# Fitting a minibinder to a putative quinol monooxygenase

An arginine stands out at this binding site, its long, positively charged side chain projecting from a helix beside a stretch of hydrophobic surface. It belongs to the target, a putative quinol monooxygenase from Streptomyces, and facing it is a helical minibinder of 65 residues. Every structure and outcome here is computed, and none has been confirmed by experiment.

Target sequence: MIAVLDARPGQEDAFRARIIELVREVRREPGCVTFTAYEARDVPGRFYLYEVYTDAAAFAAHLRTEHVHRFISAIPTLSTGGSSSLVQLDELPIA

Starting binder: MSDLDRALEILRKADPEAYENAKKIISNEEKGKIFRELLEDGVRKGYDPYYLIYVAKIAKAVLLR

Folding the sequences together gives this model.
């Protein structure tokens, strides 16, 4: 899964700090396989989150955590919000 | 009024697309249970309506796979 999030103008540093904190906390979840965040080089304040969980139950557990709720609750203030894009991905079979 | 009914009403008023996604998922026996619990937990804990909208929008893409 890839999530694309844009900080509101003037909130880039605050949102970046929130994303860094989120990455640290999510990586401690037993069901988290991968959680890595990137900032677009040419678009400061545009972040890409690459996320992999072991299964649907692991993702549901992730959504129930306090740190996810805290992050999601901050989005309306720090991000353009409802324009978040979620891209579901299938891994290509590599021999 | 149940916590699930309260969650659905919040979604219906705030984001009709999220509401329609939630209705489809609620009917799924296996993944509908997980999703209903997420919505009820959000309402019970008094979470911001944006949390309910977020969960409803991602549930179709993630929980149905």
């Amino acid at each position: 899964m890839i999530a694309v999030l844009d900080a509101r103008p003037g909130q880039e540093d605050a949102f970046r700090a929130r994303i860094i904190e989120l990455v640290r906390e999510v990586r401690r979840e037993p069901g988290c396989v991968t959680f890595t965040a990137y900032e677009a080089r040419d678009v400061p304040g545009r972040f890409y989150l690459y996320e992999v969980y072991t299964d649907a139950a692991a993702f549901a557990a992730h959504l129930r955590t306090e740190h996810v709720h805290r992050f999601i609750s901050a989005i309306p203030t720090l991000s353009t919000g409802g324009s978040s894009s979620l891209v579901q991905l299938d891994e290509l079979p590599i021999a | 009024m149940s916590d699930l009914d309260r969650a659905l009403e919040i979604l219906r008023k705030a984001d009709p697309e999220a509401y329609e996604n939630a209705k489809k998922i609620i009917s799924n026996e296996e993944k509908g249970k997980i999703f209903r619990e997420l919505l009820e937990d959000g309402v019970r804990k008094g979470y911001d309506p944006y949390y309910l909208i977020y969960v409803a929008k991602i549930a179709k893409a993630v929980l149905l796979r």

The arginine is target R64, and it forms a salt bridge with D41 on the binder's third helix. The binder's fourth helix lays Y50, Y51 and Y54 around target I72, and I58 and V62 against target F59. Below, target residues are always labelled as such, and all others are the binder's. Each mutant is made from, and compared with, the best design so far.

## E37D + Y47G + V55F

This mutant is predicted to bind the target less tightly. Beforehand, loop residue Y47 rests on target H69, while E37 in helix 3 only grazes target R64 and V55 in helix 4 grazes target L63. The mutant cannot be placed reliably, so its contacts are unknown. Glycine removes a ring and loosens the loop, and phenylalanine may crowd its neighbours, but no single substitution can be blamed. The starting design stays.

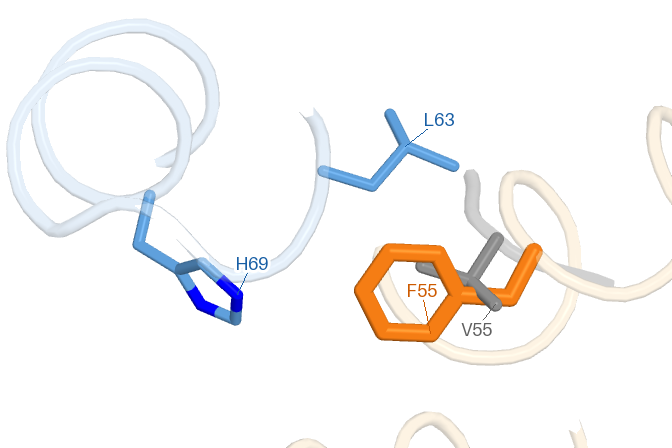
V55F near target L63 and H69, with the old side chain in gray, the new one in orange and target residues in blue. The close-ups each come from a single predicted structure, whose polar contacts are dashed; only those that persist from model to model count as bonds in the text.

## D41Y

The expected effect of D41Y is that binding gets neither stronger nor weaker. The salt bridge to target R64 gives way to a tyrosine that lies against the arginine and hydrogen bonds to its backbone. One way of holding this residue seems to be worth about as much as the other. D41 is retained.

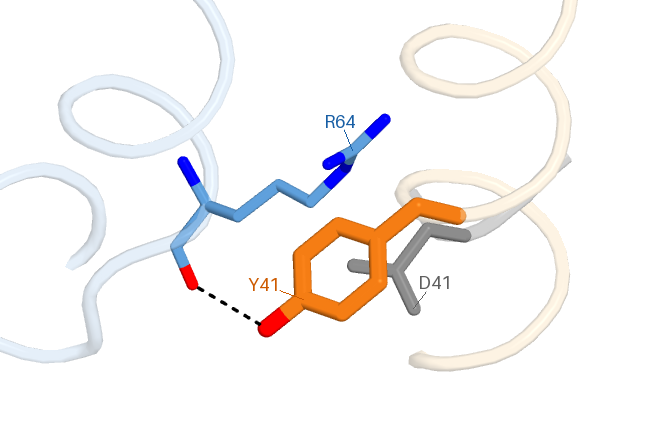
D41Y beside target R64.

## L38I + Y54E + A61L

This mutant gains predicted affinity. In helix 3, L38 touches target L63 and R64, whereas I38 touches target A60 and R64. In helix 4, E54 keeps the tyrosine's contact with target I72 and adds hydrogen bonds to the backbone and side chain of target S83. Position 61 shifts from target Q88 to target L86.

Hydrogen bonds also appear elsewhere: K45 to the backbone of target R64, Y47 to target E66, and D48 to target H69. Glutamate plausibly suits its place because its stem can pack while its tip reaches a polar loop, though the credit cannot be divided here. All three substitutions are carried forward.

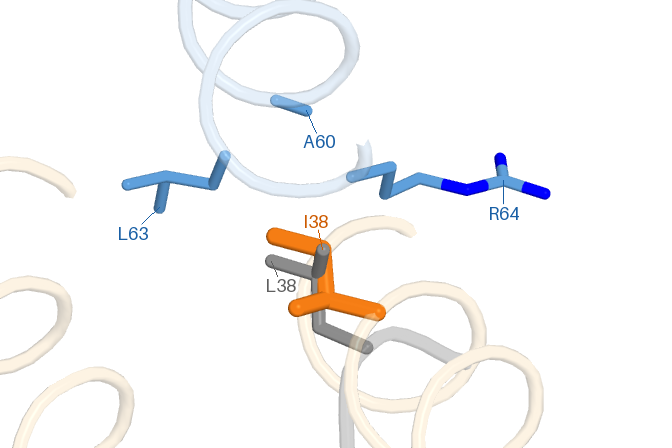
L38I among target A60, L63 and R64.

## V62E

After V62E, the modelled binder holds the target more loosely than the best design so far does. Both side chains, near the end of helix 4, contact target F59 and Q88. L61 now reaches target Q88 and R65 forms a salt bridge with target D90, but D48 loses its hydrogen bond to target H69. The cost of putting a carboxylate against a hydrophobic ring may outweigh the gains. V62 stays.

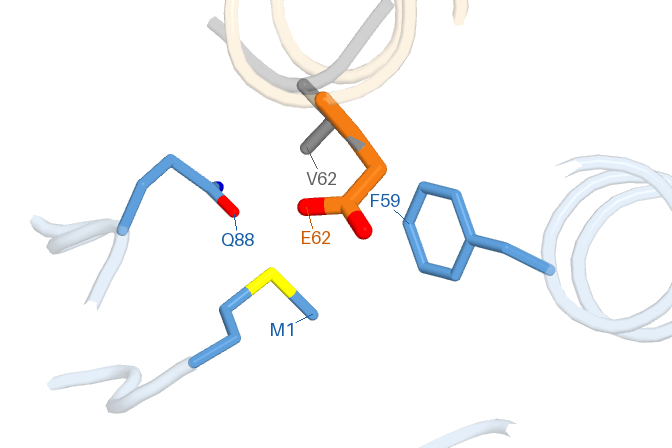
V62E with target M1, F59 and Q88.

## I34T

By prediction, I34T leaves the binder binding about as tightly as before. I34, in helix 3, only brushes target A56 and A60, and threonine brushes just target A60. With so little contact to begin with, a smaller, more polar residue probably has little to lose. The substitution is not kept.

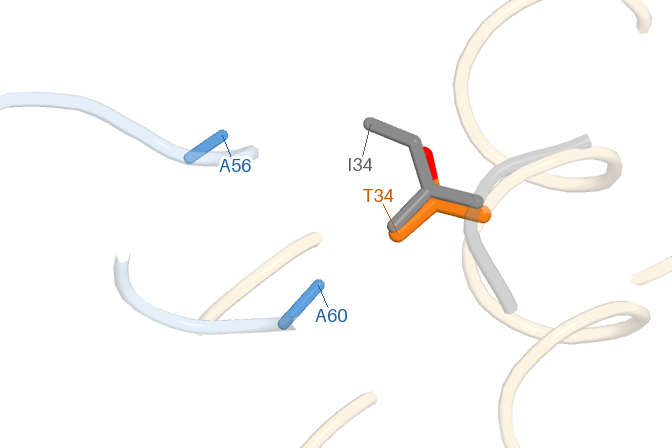
I34T near target A56 and A60.

## K45V

The computed effect of K45V is that binding gets much weaker. K45 reaches from helix 3 to hydrogen bond with the backbone of target R64, and the mutant has no dependable bound structure. Valine's short side chain cannot make that bond, and its branching close to the backbone is less favourable in a helix. Either could contribute, and K45 stays.

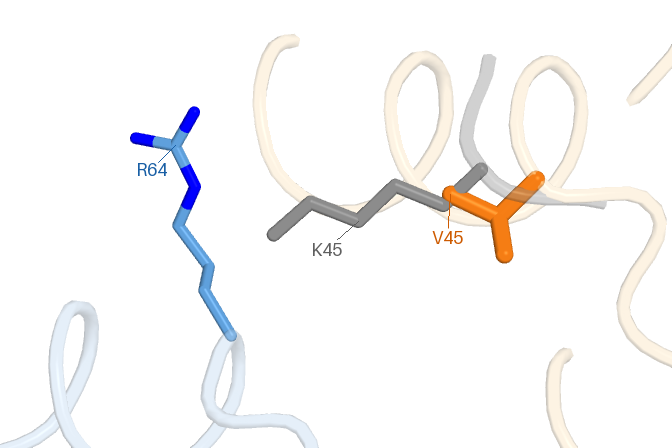
K45V beside target R64.

## D41M + K45Y + E54N

This mutant loses a great deal of predicted affinity. It replaces the D41 salt bridge to target R64, the K45 hydrogen bond to that arginine's backbone, and the E54 contacts with target I72 and S83. Where the new side chains would sit is uncertain. Since D41Y gives up the salt bridge at no evident cost, that loss alone seems an incomplete explanation. None of the three is kept.

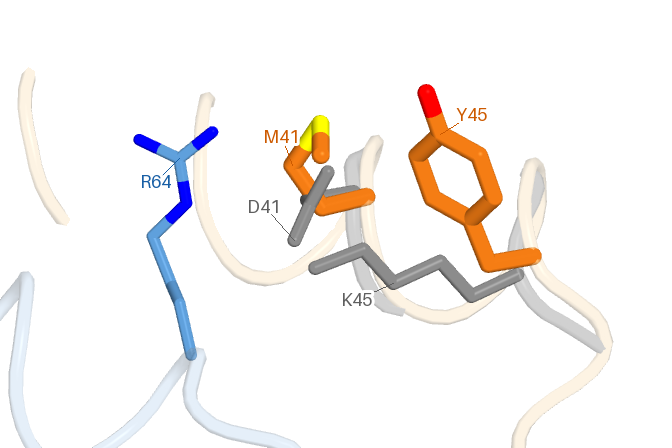
K45Y and D41M near target R64, with the mutant laid onto the earlier design's pose.

## Y47F + I58V + R65E

After these substitutions, the binder is expected to hold the target far more loosely. Y47 hydrogen bonds to target E66 and leans on target H69. I58 nestles against target F59, L63, S83 and L86, while the terminal R65 has no lasting contact.

No trustworthy complex emerges. Phenylalanine lacks the hydroxyl, valine fills less space and glutamate reverses a charge, so several modest changes may be adding up. The mutant is set aside.

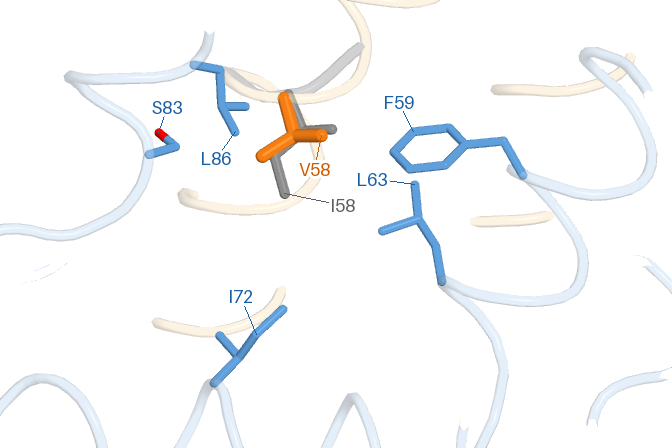
I58V among target F59, L63, I72, S83 and L86.

## K57R

K57R is predicted to leave the binder binding more tightly. Lysine at this helix 4 position hardly reaches target S83, whereas arginine settles against it, and I38 picks up a contact with target L63. The charge is unchanged, which suggests that arginine's reach and broad, flat tip are what suit this target loop. R57 is carried forward.

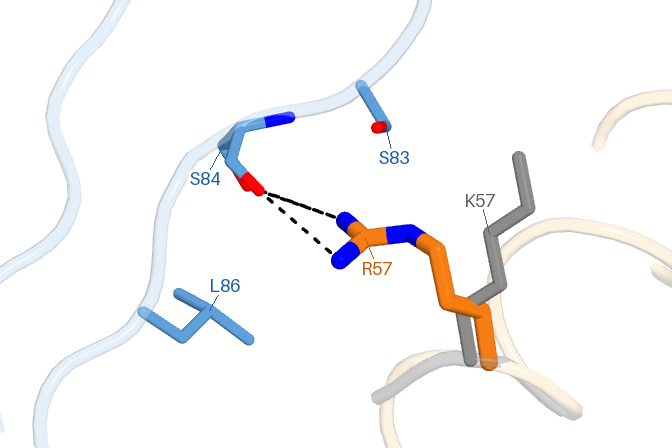
K57R with target S83, S84 and L86.

## Y51H

The expected effect of Y51H is that binding gets far weaker. Y51, in helix 4, lies against target H69 and I72 and hydrogen bonds to the backbone of target L63. The mutant's placement is unresolved, but the smaller, more polar histidine probably cannot both cover that surface and reach the backbone. Y51 stays.

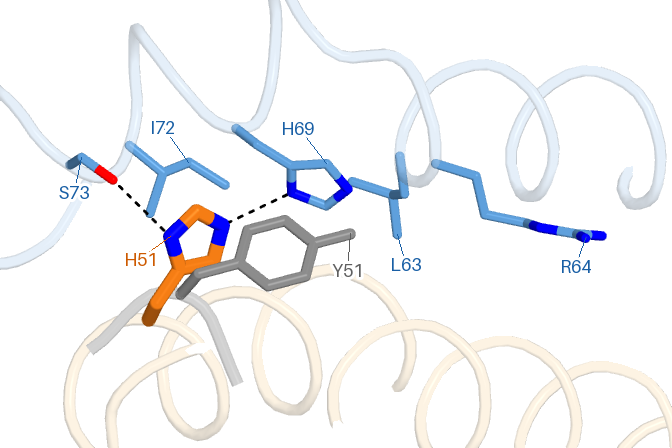
Y51H among target L63, R64, H69, I72 and S73.

## I34L

The I34L mutant gains predicted affinity. Where isoleucine skims target A56 and A60, leucine sits against target A56, A57 and A60. Alanines make a low, nonpolar surface, and leucine, branching farther from the backbone, seems to put its bulk within reach of them. Isoleucine and threonine both branch early, which would fit their similar outcomes. L34 is carried forward.

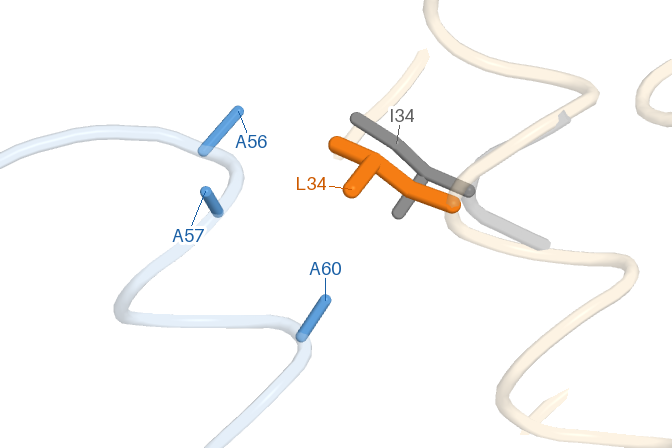
I34L facing target A56, A57 and A60.

## P49A + L52F + I58L

With these helix 4 substitutions, the modelled binder holds on about as tightly as the best design so far. Positions 49 and 52 make no consistent target contact before or after. L58 only grazes target F59, L63 and L86, where I58 packs, although V55 now meets target L63.

D48 also loses its hydrogen bonds to target H69 and S73, and V62 leaves target Q88. The contacts do not explain why these losses cost so little. The mutant is not adopted.

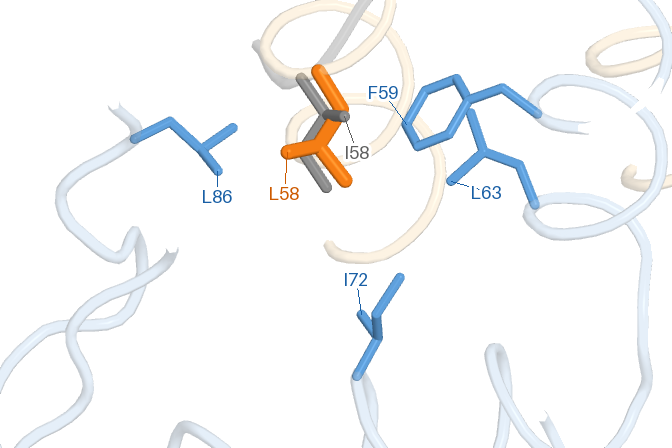
I58L among target F59, L63, I72 and L86.

## I26L + L52F + L61A

This combination is predicted to leave the binder binding more tightly. Position 26 in helix 2 and position 52 in helix 4 have no regular contact with the target in either form. Position 61, now alanine again, still touches target L86, so that contact apparently needs no large side chain. The interface offers no clear reason for the gain, and better packing within the binder is only a possibility. All three are carried forward.

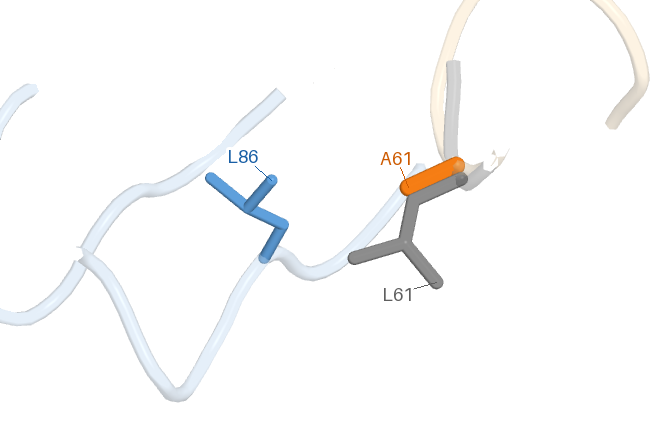
L61A beside target L86.

## Y50F + R57F + I58Y

The computed effect of this set is that binding gets much weaker. At this stage Y50 covers target I72, I75 and P76 and hydrogen bonds to the backbone of target G82. R57 lies along target S83 and S84, bonding to the former's backbone, and I58 fits against target F59, L63 and L86.

The mutant yields no reliable complex. The phenylalanines cannot supply side-chain hydrogen bonds to the loop, and tyrosine may be too bulky at 58, but these effects cannot be separated. None is kept.

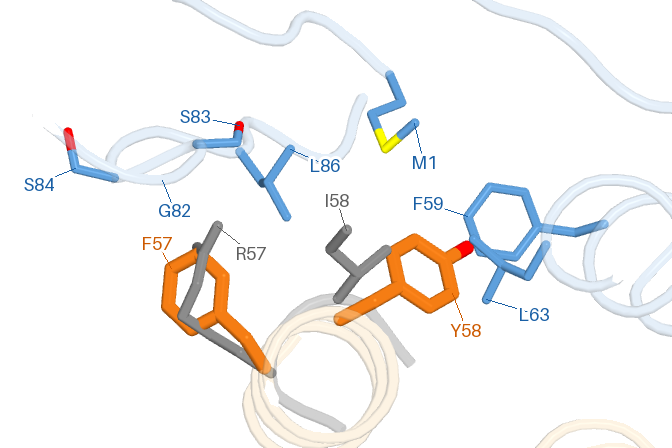
I58Y and R57F near target M1, F59, L63, G82, S83, S84 and L86, with the mutant laid onto the earlier design's pose.

## L34M + R57N + V62M

This mutant loses predicted affinity. M34 still covers target A56, A57 and A60, but the short N57 loses arginine's hold on target S83 and S84. M62 keeps target F59 and lets go of target Q88, while binder K31 and L63 both leave target A56. Losing the loop contact is a plausible cause, given K57R, though it is not isolated. The best design so far stands.

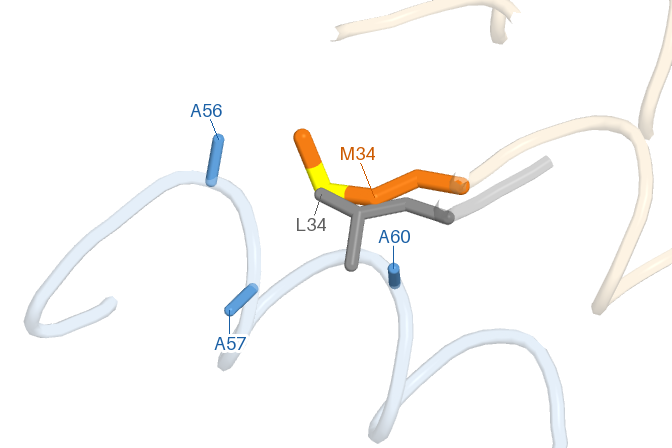
L34M facing target A56, A57 and A60.

## E54Y

After E54Y, the binder is expected to hold the target more loosely. By now E54 simply rests on target I72, without its earlier hydrogen bonds to target S83. Restoring tyrosine keeps that contact and adds target I75, so the contacts alone do not account for the loss. Perhaps a flexible, polar side chain is easier to accommodate beside the serine-rich target loop. E54 stays.

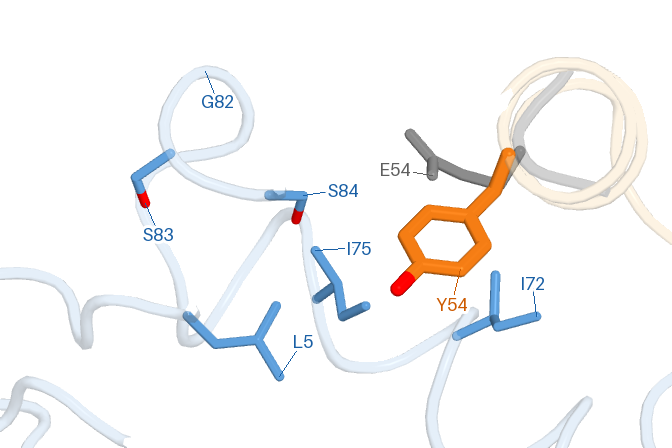
E54Y with target L5, I72, I75, G82, S83 and S84.

## L34W + I38M + A59L

This mutant suffers a large loss of predicted affinity. W34 touches target A56 and A57 but loses target A60. M38 keeps isoleucine's contacts with target A60, L63 and R64, and L59 in helix 4 reaches target F59 and L63, where alanine has no stable contact.

Elsewhere, K31 leaves target A56, and D48 loses its hydrogen bonds to target H69 and S73. The combined bulk may shift how the binder sits, trading distant contacts for local ones. The mutant is discarded.

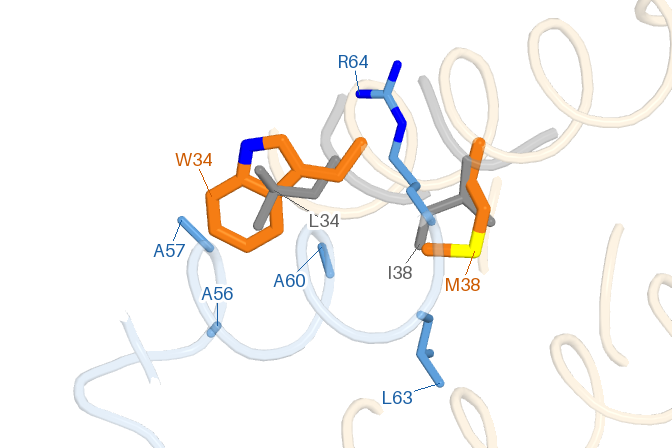
I38M and L34W with target A56, A57, A60, L63 and R64.

## The resulting design

The best design overall carries I26L + I34L + L38I + L52F + Y54E + K57R, with position 61 back at its original alanine. It is predicted to bind far better than the starting design, and its interface is modelled with confidence.

Final binder: MSDLDRALEILRKADPEAYENAKKILSNEEKGKLFREILEDGVRKGYDPYYFIEVARIAKAVLLR

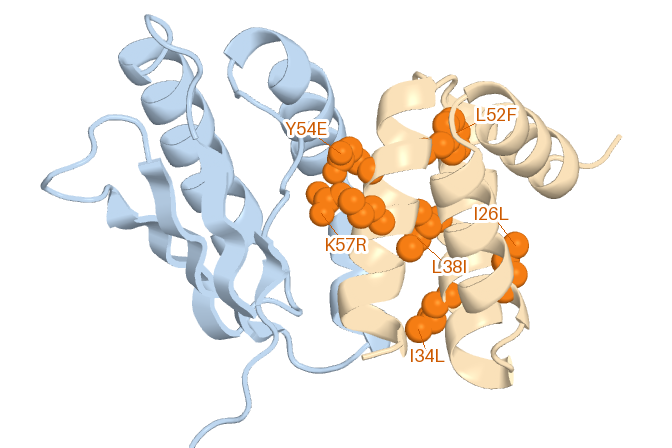
The whole final complex, with the target in pale blue, the binder in pale orange and side chains that differ from the start as orange spheres.

## What this target wants from a binder

The predictions favour moderately sized nonpolar side chains along the target helix that carries the arginine: leucine at 34 over target A56, A57 and A60, isoleucine at 38 and 58 by target L63, and valine at 62 on target F59. Alanine suffices at 61.

Around these, they favour side chains that combine packing with polar contacts. Y51 and R57 reach the target backbone, and single substitutions support both, as they do lysine over valine at 45 and glutamate over tyrosine at 54. Y47 and Y50 also pack and hydrogen bond, but are tested only in combinations, and D48 bonds to target H69 and S73 without being tested. E37 and D41 pair with target R64, although tyrosine serves about as well at 41.

The predictions argue against a negative charge at 62, valine at 45, histidine at 51 and, less certainly, a short residue at 57. They also disfavour enlarging 34, 38 and 59 together, even though doing so creates new contacts.